# Mutating a minibinder against a COQ10 START domain protein

Target, Coenzyme Q-binding protein COQ10 START domain-containing protein: MECSVVVHALLPGADAQRTFDRLADFGAYPEFTDAVRTVAVTTLSPTQVESAWEVNFRKGILVWTERDDIDPVARRIDFAQTKGDFSVFTGSWLVVEEDDVVRVEFASRFDLGIASLASLIDPVACAALRDAVGDILRGLFGADIEIDAVEAAPVAV

Starting binder, a 94-residue minibinder: NNLKNKKLFEKLKQIYKNLIVIIQQLGIDVQVDGLKDYLDEIKEKLDVIEESKGKYDEFEEDLEEIKELFKKAIKIVKKEIKKELKKEEKELNN

This is the structural model for those sequences.
């Protein structure tokens, strides 16, 4: 009973490492997008942070804390909620260089936690997360970047 | 036993939090059909058990009552979600 959301952004002419460094600088997000109200980052080790988020989502604000594993060599971030408004929220960011284009991928699974309501709310919640991620990416990398987003069907758990 | 009832209690607390988030995110009016009364009673019963500080076996009947109150509350919420989504669909098509 989880939704899967995948978003891709294409950044022609970008530098992959600079793109990843900007993506991983979570604390800066409120400067670049109205979707993110606040982020507080606590460094746990060279490759692991805890980040606390307050994000505009539909008719309200979602608040959560997550653990983030950051791999600057693979240009990958894996995250999972440790506390907050989602029942489940896990996923990854990946930055890949393909020819002269940098591609940013966000992939996630999430669940708001009421199984008997899922068929009604999952499509709406998936669309809202897709839109929030798109807004973040446009704020970080430019309003006119090409974004390809896929809302997935609920995944049985 | 007390461990099983503790696990059930923790699950019911999480369901309450999740339901409140859903109500807020979908803009559901809690004043309909006694929904607020059910939510308030659930919250009150959960708070009493929380204040017992580990005496979960003494509240086994209350835990079952909370499950029944959730069924009633979720039935109302489901109806209201359908109504709200139809309203949003009409607004997008205009």
């Amino acid at each position: 009973m989880e939704c899967s959301v995948v978003v891709h952004a294409l950044l022609p002419g970008a530098d992959a490492q600079r793109t990843f460094d900007r993506l991983a600088d979570f604390g800066a997000y409120p400067e670049f997008t109205d979707a993110v109200r606040t982020v507080a980052v606590t460094t746990l080790s060279p490759t692991q942070v805890e980040s606390a988020w307050e994000v505009n989502f539909r008719k309200g604000i979602l608040v959560w804390t997550e653990r983030d594993d950051i791999d600057p060599v693979a240009r990958r971030i894996d995250f999972a909620q440790t506390k907050g408004d989602f029942s489940v929220f896990t996923g990854s960011w990946l930055v890949v260089e393909e020819d002269d284009v940098v591609r940013v991928e966000f992939a996630s699974r999430f669940d708001l936690g009421i199984a008997s309501l899922a068929s009604l709310i999952d499509p709406v919640a998936c669309a809202a997360l897709r839109d929030a991620v798109g807004d973040i990416l446009r704020g970080l990398f430019g309003a006119d970047i090409e974004i390809d987003a896929v809302e997935a069907a609920p995944v049985a758990v | 036993n007390n461990l099983k009832n503790k696990k059930l209690f923790e699950k019911l607390k999480q369901i309450y939090k999740n339901l409140i988030v859903i109500i807020q995110q979908l803009g559901i009016d809690v004043q309909v059909d006694g929904l607020k009364d059910y939510l308030d009673e659930i919250k009150e019963k959960l708070d009493v058990i929380e204040e017992s500080k580990g005496k979960y076996d003494e509240f086994e009947e209350d835990l079952e009552e909370i499950k029944e109150l959730f069924k009633k509350a979720i039935k109302i919420v489901k109806k209201e979600i359908k109504k709200e989504l139809k309203k949003e669909e009409k607004e997008l098509n205009n």

The site on the target combines a hydrophobic helical face (L117, L120, I121, V124), the loop before it (L112, G113, I114), a basic turn (R58, K59) and a stretch from G84 to S87. The binder meets it with helices 1 and 3.

All structures and outcomes here are model predictions rather than experimental results. Every mutation is in the binder, and each mutant is built on and compared with the current lead, initially the starting binder.

## 1. V21A+L26D+K82M

As a result of V21A+L26D+K82M, predicted affinity decreases sharply. In the lead, helix 1 residues V21 and L26 touch target D85 and I121 respectively, while K82 in helix 3 lies against target L120. The mutant cannot be placed reliably, so its contacts are unknown. Putting a charged aspartate beside I121 is a plausible cost, but the three mutations cannot be separated. All are dropped.

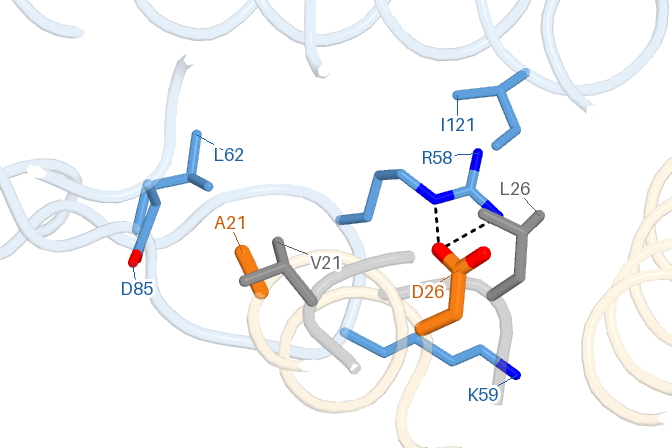
L26D and V21A near target R58, K59, D85 and I121, with old side chains in gray, new ones in orange and target residues in blue. These views use one predicted model apiece and draw its polar contacts as dashes; the description keeps to bonds found in a majority of the models.

## 2. N18Q

With N18Q, affinity toward the target is predicted to rise. In helix 1, N18 rests against target L112, G113 and I114. Glutamine keeps the amide on a longer arm and retains only I114, and binder I22 also loses target L112. These thinner contacts do not explain the gain. N18Q becomes the current lead.

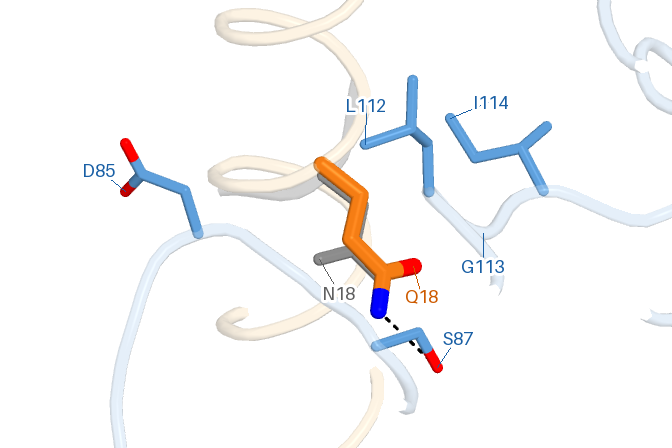
N18Q beside target D85, S87, L112, G113 and I114.

## 3. L19S+V21T+I22L

According to the prediction, the L19S+V21T+I22L variant binds far worse than the current lead. All three positions are in helix 1, where L19 touches target I114, V21 meets target D85, and I22 reaches target I114, L117 and I121. The mutant has no trustworthy bound arrangement. Adding hydroxyls and changing the branching at position 22 may spoil a close hydrophobic fit, though no single mutation can be blamed. The lead stays.

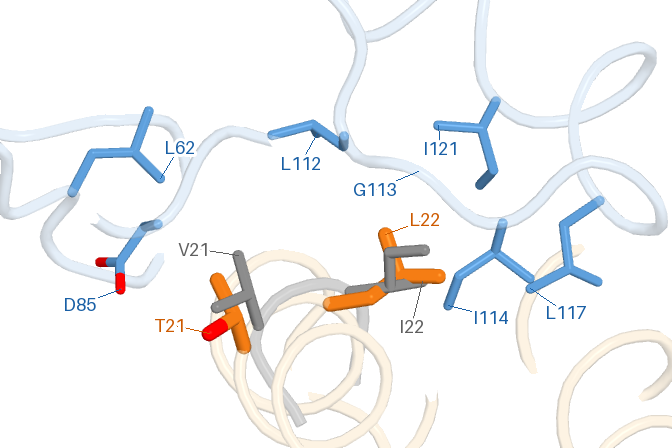
I22L and V21T among target D85, I114, L117 and I121.

## 4. L26F

L26F increases predicted affinity. At the end of helix 1, leucine touches only target I121, whereas phenylalanine also reaches R58 and V124. The larger ring probably covers more of the hydrophobic helix while lying along the arginine. Binder Q25 gains a backbone-to-backbone hydrogen bond with target K59, although binder K78 loses target L120 and binder E88 loses its salt bridge to K59. The current lead is now N18Q+L26F.

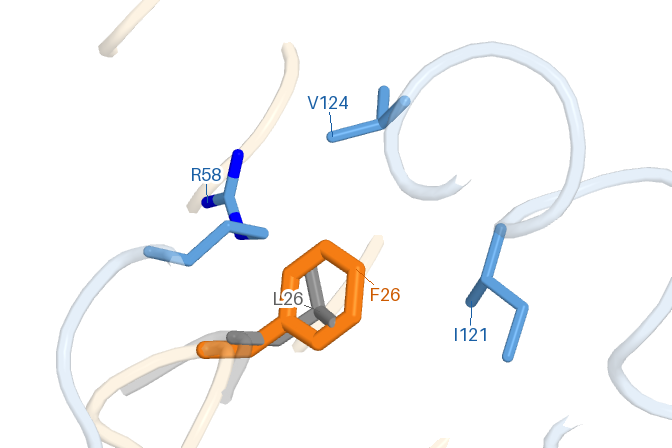
L26F with target R58, I121 and V124.

## 5. I81V

With I81V, predicted affinity is neither gained nor lost. I81 in helix 3 spans target L117, L120 and I121, and the shorter valine keeps only L120. Binder Q25 also loses its bond to target K59 and its contact with G60. Position 81 seems to tolerate a smaller hydrophobic side chain, but there is no benefit, and I81 is kept.

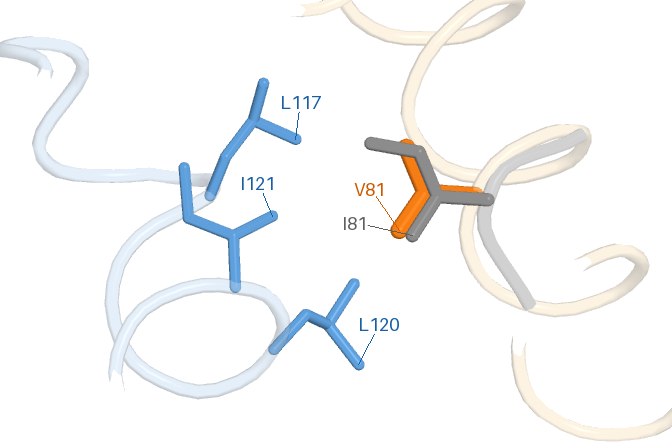
I81V facing target L117, L120 and I121.

## 6. Q18I

The Q18I variant is predicted to bind worse than the current lead. In this lead, Q18 touches target L112 and I114. Isoleucine keeps both and adds S87, but binder Q25 loses its bond to target K59 and its contacts with G60 and L62. Position 18 lies between hydrophobic side chains and exposed loop backbone, which may suit an amide better than a branched hydrocarbon. Q18 stays.

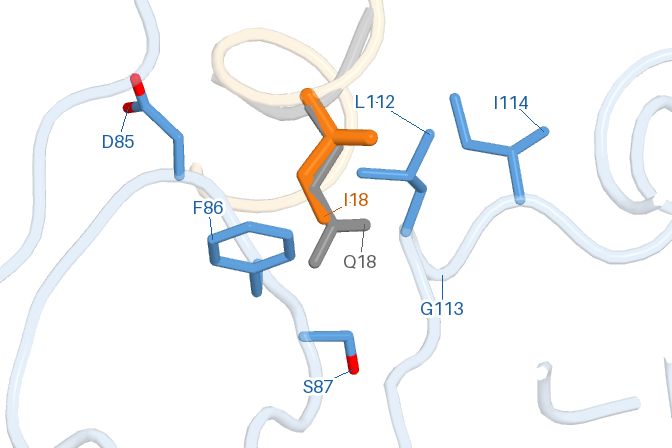
Q18I between target D85, F86 and S87 and the loop from L112 to I114.

## 7. K78R

Predicted affinity holds after K78R. The lysine in helix 3 lies against target L117. Arginine preserves that contact and adds a hydrogen bond to the backbone of target S116. The new bond may do little more than replace bonds to water, while either long side chain can cover the leucine. The mutation is not carried forward.

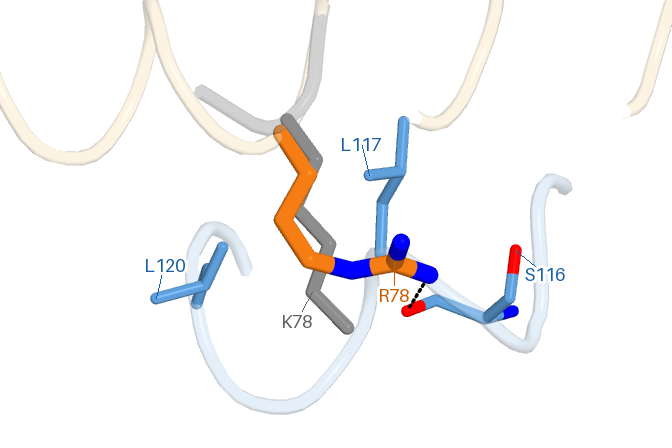
K78R near target S116, L117 and L120.

## 8. V30P

As a result of V30P, no appreciable affinity is expected to be gained or lost. Position 30 is in the loop after helix 1, and neither residue makes lasting contact with the target. Binder Q24 picks up a contact with target G60. The loop appears to accept proline's restricted backbone, and the lead is unchanged.

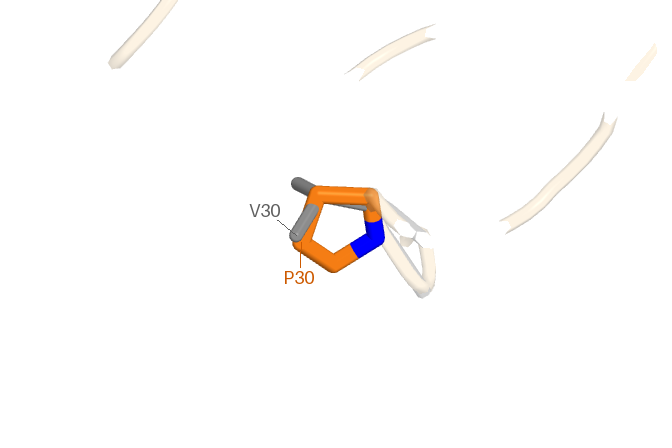
V30P, with no target residue close enough to be drawn.

## 9. F26Y

According to the prediction, F26Y binds worse than the current lead. Tyrosine keeps the ring's contacts with target R58 and I121 but loses V124, and binder Q25 loses target G60 and L62. The added hydroxyl probably fits poorly by this hydrophobic patch and shifts the ring. Together with L26F, this points to a large, fully nonpolar side chain here. F26 is retained.

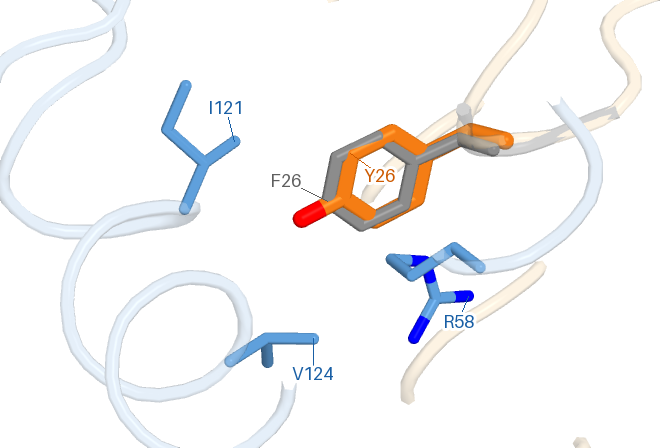
F26Y with target R58, I121 and V124.

## 10. E88S

E88S decreases predicted affinity. E88 in helix 3 forms a salt bridge with target R58, while the short, neutral serine makes no persistent target contact. Binder Q25 loses its bond to target K59 and its contacts with G60 and L62, although binder Q24 gains G60. Losing the negative charge opposite the basic turn is the likely cause. E88 stays.

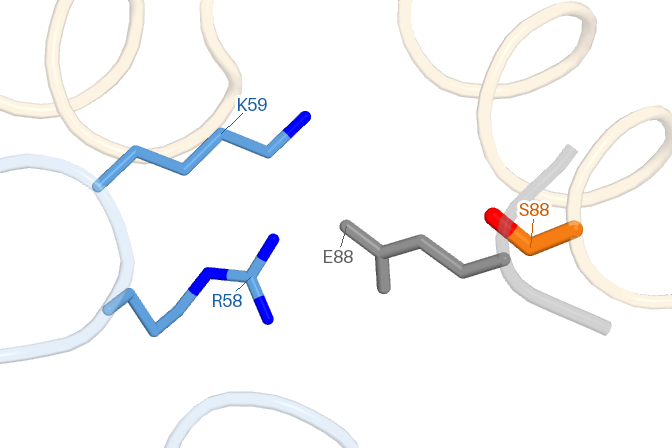
E88S opposite target R58 and K59.

## 11. N1S+K17I+Q18N

With N1S+K17I+Q18N, affinity toward the target is predicted to improve. Position 1, at the binder's tip, stays clear of the target. In helix 1, K17 hydrogen-bonds to the backbone of target G84, whereas I17 only grazes G84 and D85. The restored N18 keeps target L112 and I114, adds G113 and bonds to the backbone of D85.

Binder Q14 now bonds to the backbone of target G84 and F86, and binder K78 regains target L120, while binder Q25 loses its K59 bond and its G60 and L62 contacts. Removing the lysine may let Q14 and N18 engage the loop backbone, which could explain why asparagine does well here despite N18Q's earlier gain. No mutation is isolated in this background, however. All three enter the current lead.

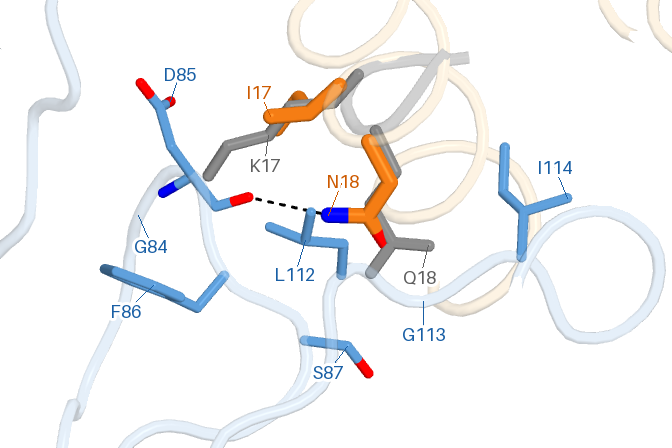
Q18N and K17I beside target G84, D85, F86 and the loop from L112 to I114.

## 12. G27N

The G27N variant is predicted to bind about as well as the current lead. Just past helix 1, both glycine and asparagine only brush target K59. Binder N18 loses target G113 with no evident cost. The new amide seems to find no useful partner, and G27 is kept.

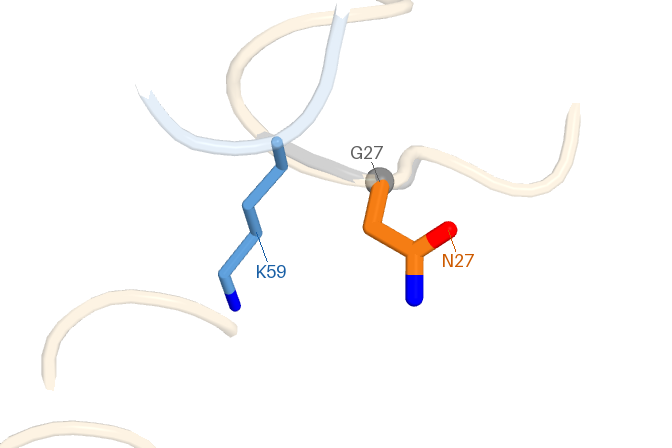
G27N near target K59.

## 13. E44S

Predicted affinity holds with E44S. Position 44 is in helix 2, and neither side chain engages the target. Compared with E88S, this suggests that a glutamate's value depends on its position more than on the binder's net charge. The lead is unchanged.

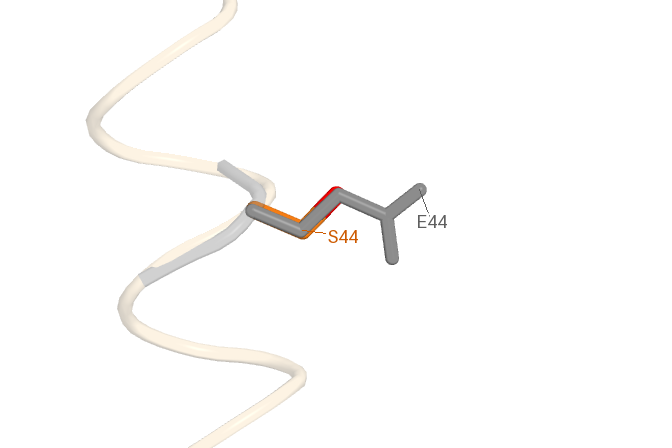
E44S, with no target residue near enough to be shown.

## 14. Q14L+I15V+N18M

As a result of Q14L+I15V+N18M, much of the predicted affinity is lost. In helix 1, L14 gives up glutamine's bonds to target G84 and F86 and leaves the interface. V15 sits against target I114, which I15 only skims. M18 touches target S87 and I114 but loses the D85 bond, L112 and G113.

Binder Q25 gains target G60 but loses a bond to the F57 backbone, and binder I74 and L85 lose target I114 and L120 respectively. Removing both amides probably leaves the loop backbone without partners, although the mutations are only seen together. None is kept.

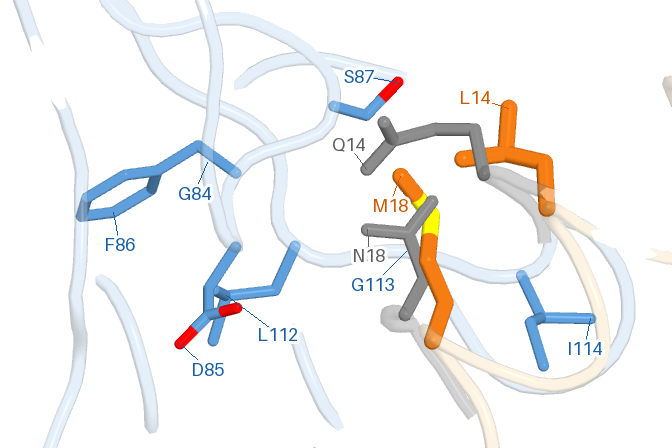
N18M and Q14L near target G84, D85, F86, S87 and I114.

## 15. N2Y

According to the prediction, N2Y binds much as the current lead does. At the start of helix 1, neither residue has a stable target contact, so the ring presumably has nothing on the target to cover. N2 stays.

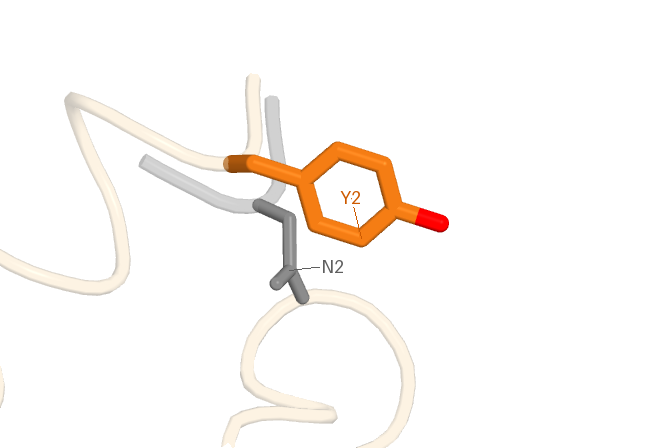
N2Y, with no target residue within drawing range.

## What this target wants

The best design is mutant 11, which differs from the start by N1S+K17I+L26F. It is predicted to bind far better than the starting binder, with a confidently modelled interface.

Final binder: SNLKNKKLFEKLKQIYINLIVIIQQFGIDVQVDGLKDYLDEIKEKLDVIEESKGKYDEFEEDLEEIKELFKKAIKIVKKEIKKELKKEEKELNN

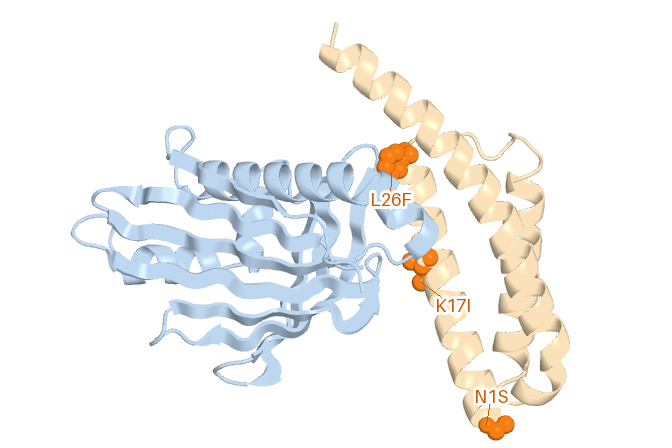
The final complex, with the target in pale blue, the binder in pale orange and side chains that differ from the start as orange spheres.

The predictions favor nonpolar cover for the target's I114, L117, L120, I121 and V124. Binder L19, I22, I74, I81 and L85 supply it, along with the long side chains of K78 and K82. Phenylalanine is preferred at position 26, ahead of leucine and tyrosine, while position 81 tolerates valine.

Around this patch, the predictions favor polar partners. Binder Q14 and N18 bond to the target backbone from G84 to F86 in a design that also carries I17, with V21 resting against target D85. Binder Q25 bonds to the backbone at target F57 and R58. Acidic residues face the basic turn, with binder E84 pairing with K59 and binder E88 with R58 and K59.

The predictions argue against hydrophobic replacements at position 18, a ring hydroxyl at 26 and losing the charge at 88. Combinations that make the hydrophobic face of helix 1 more polar, or strip the amides from both 14 and 18, fare worst. The mutations tried at 2, 27, 30, 44 and 78 make little predicted difference.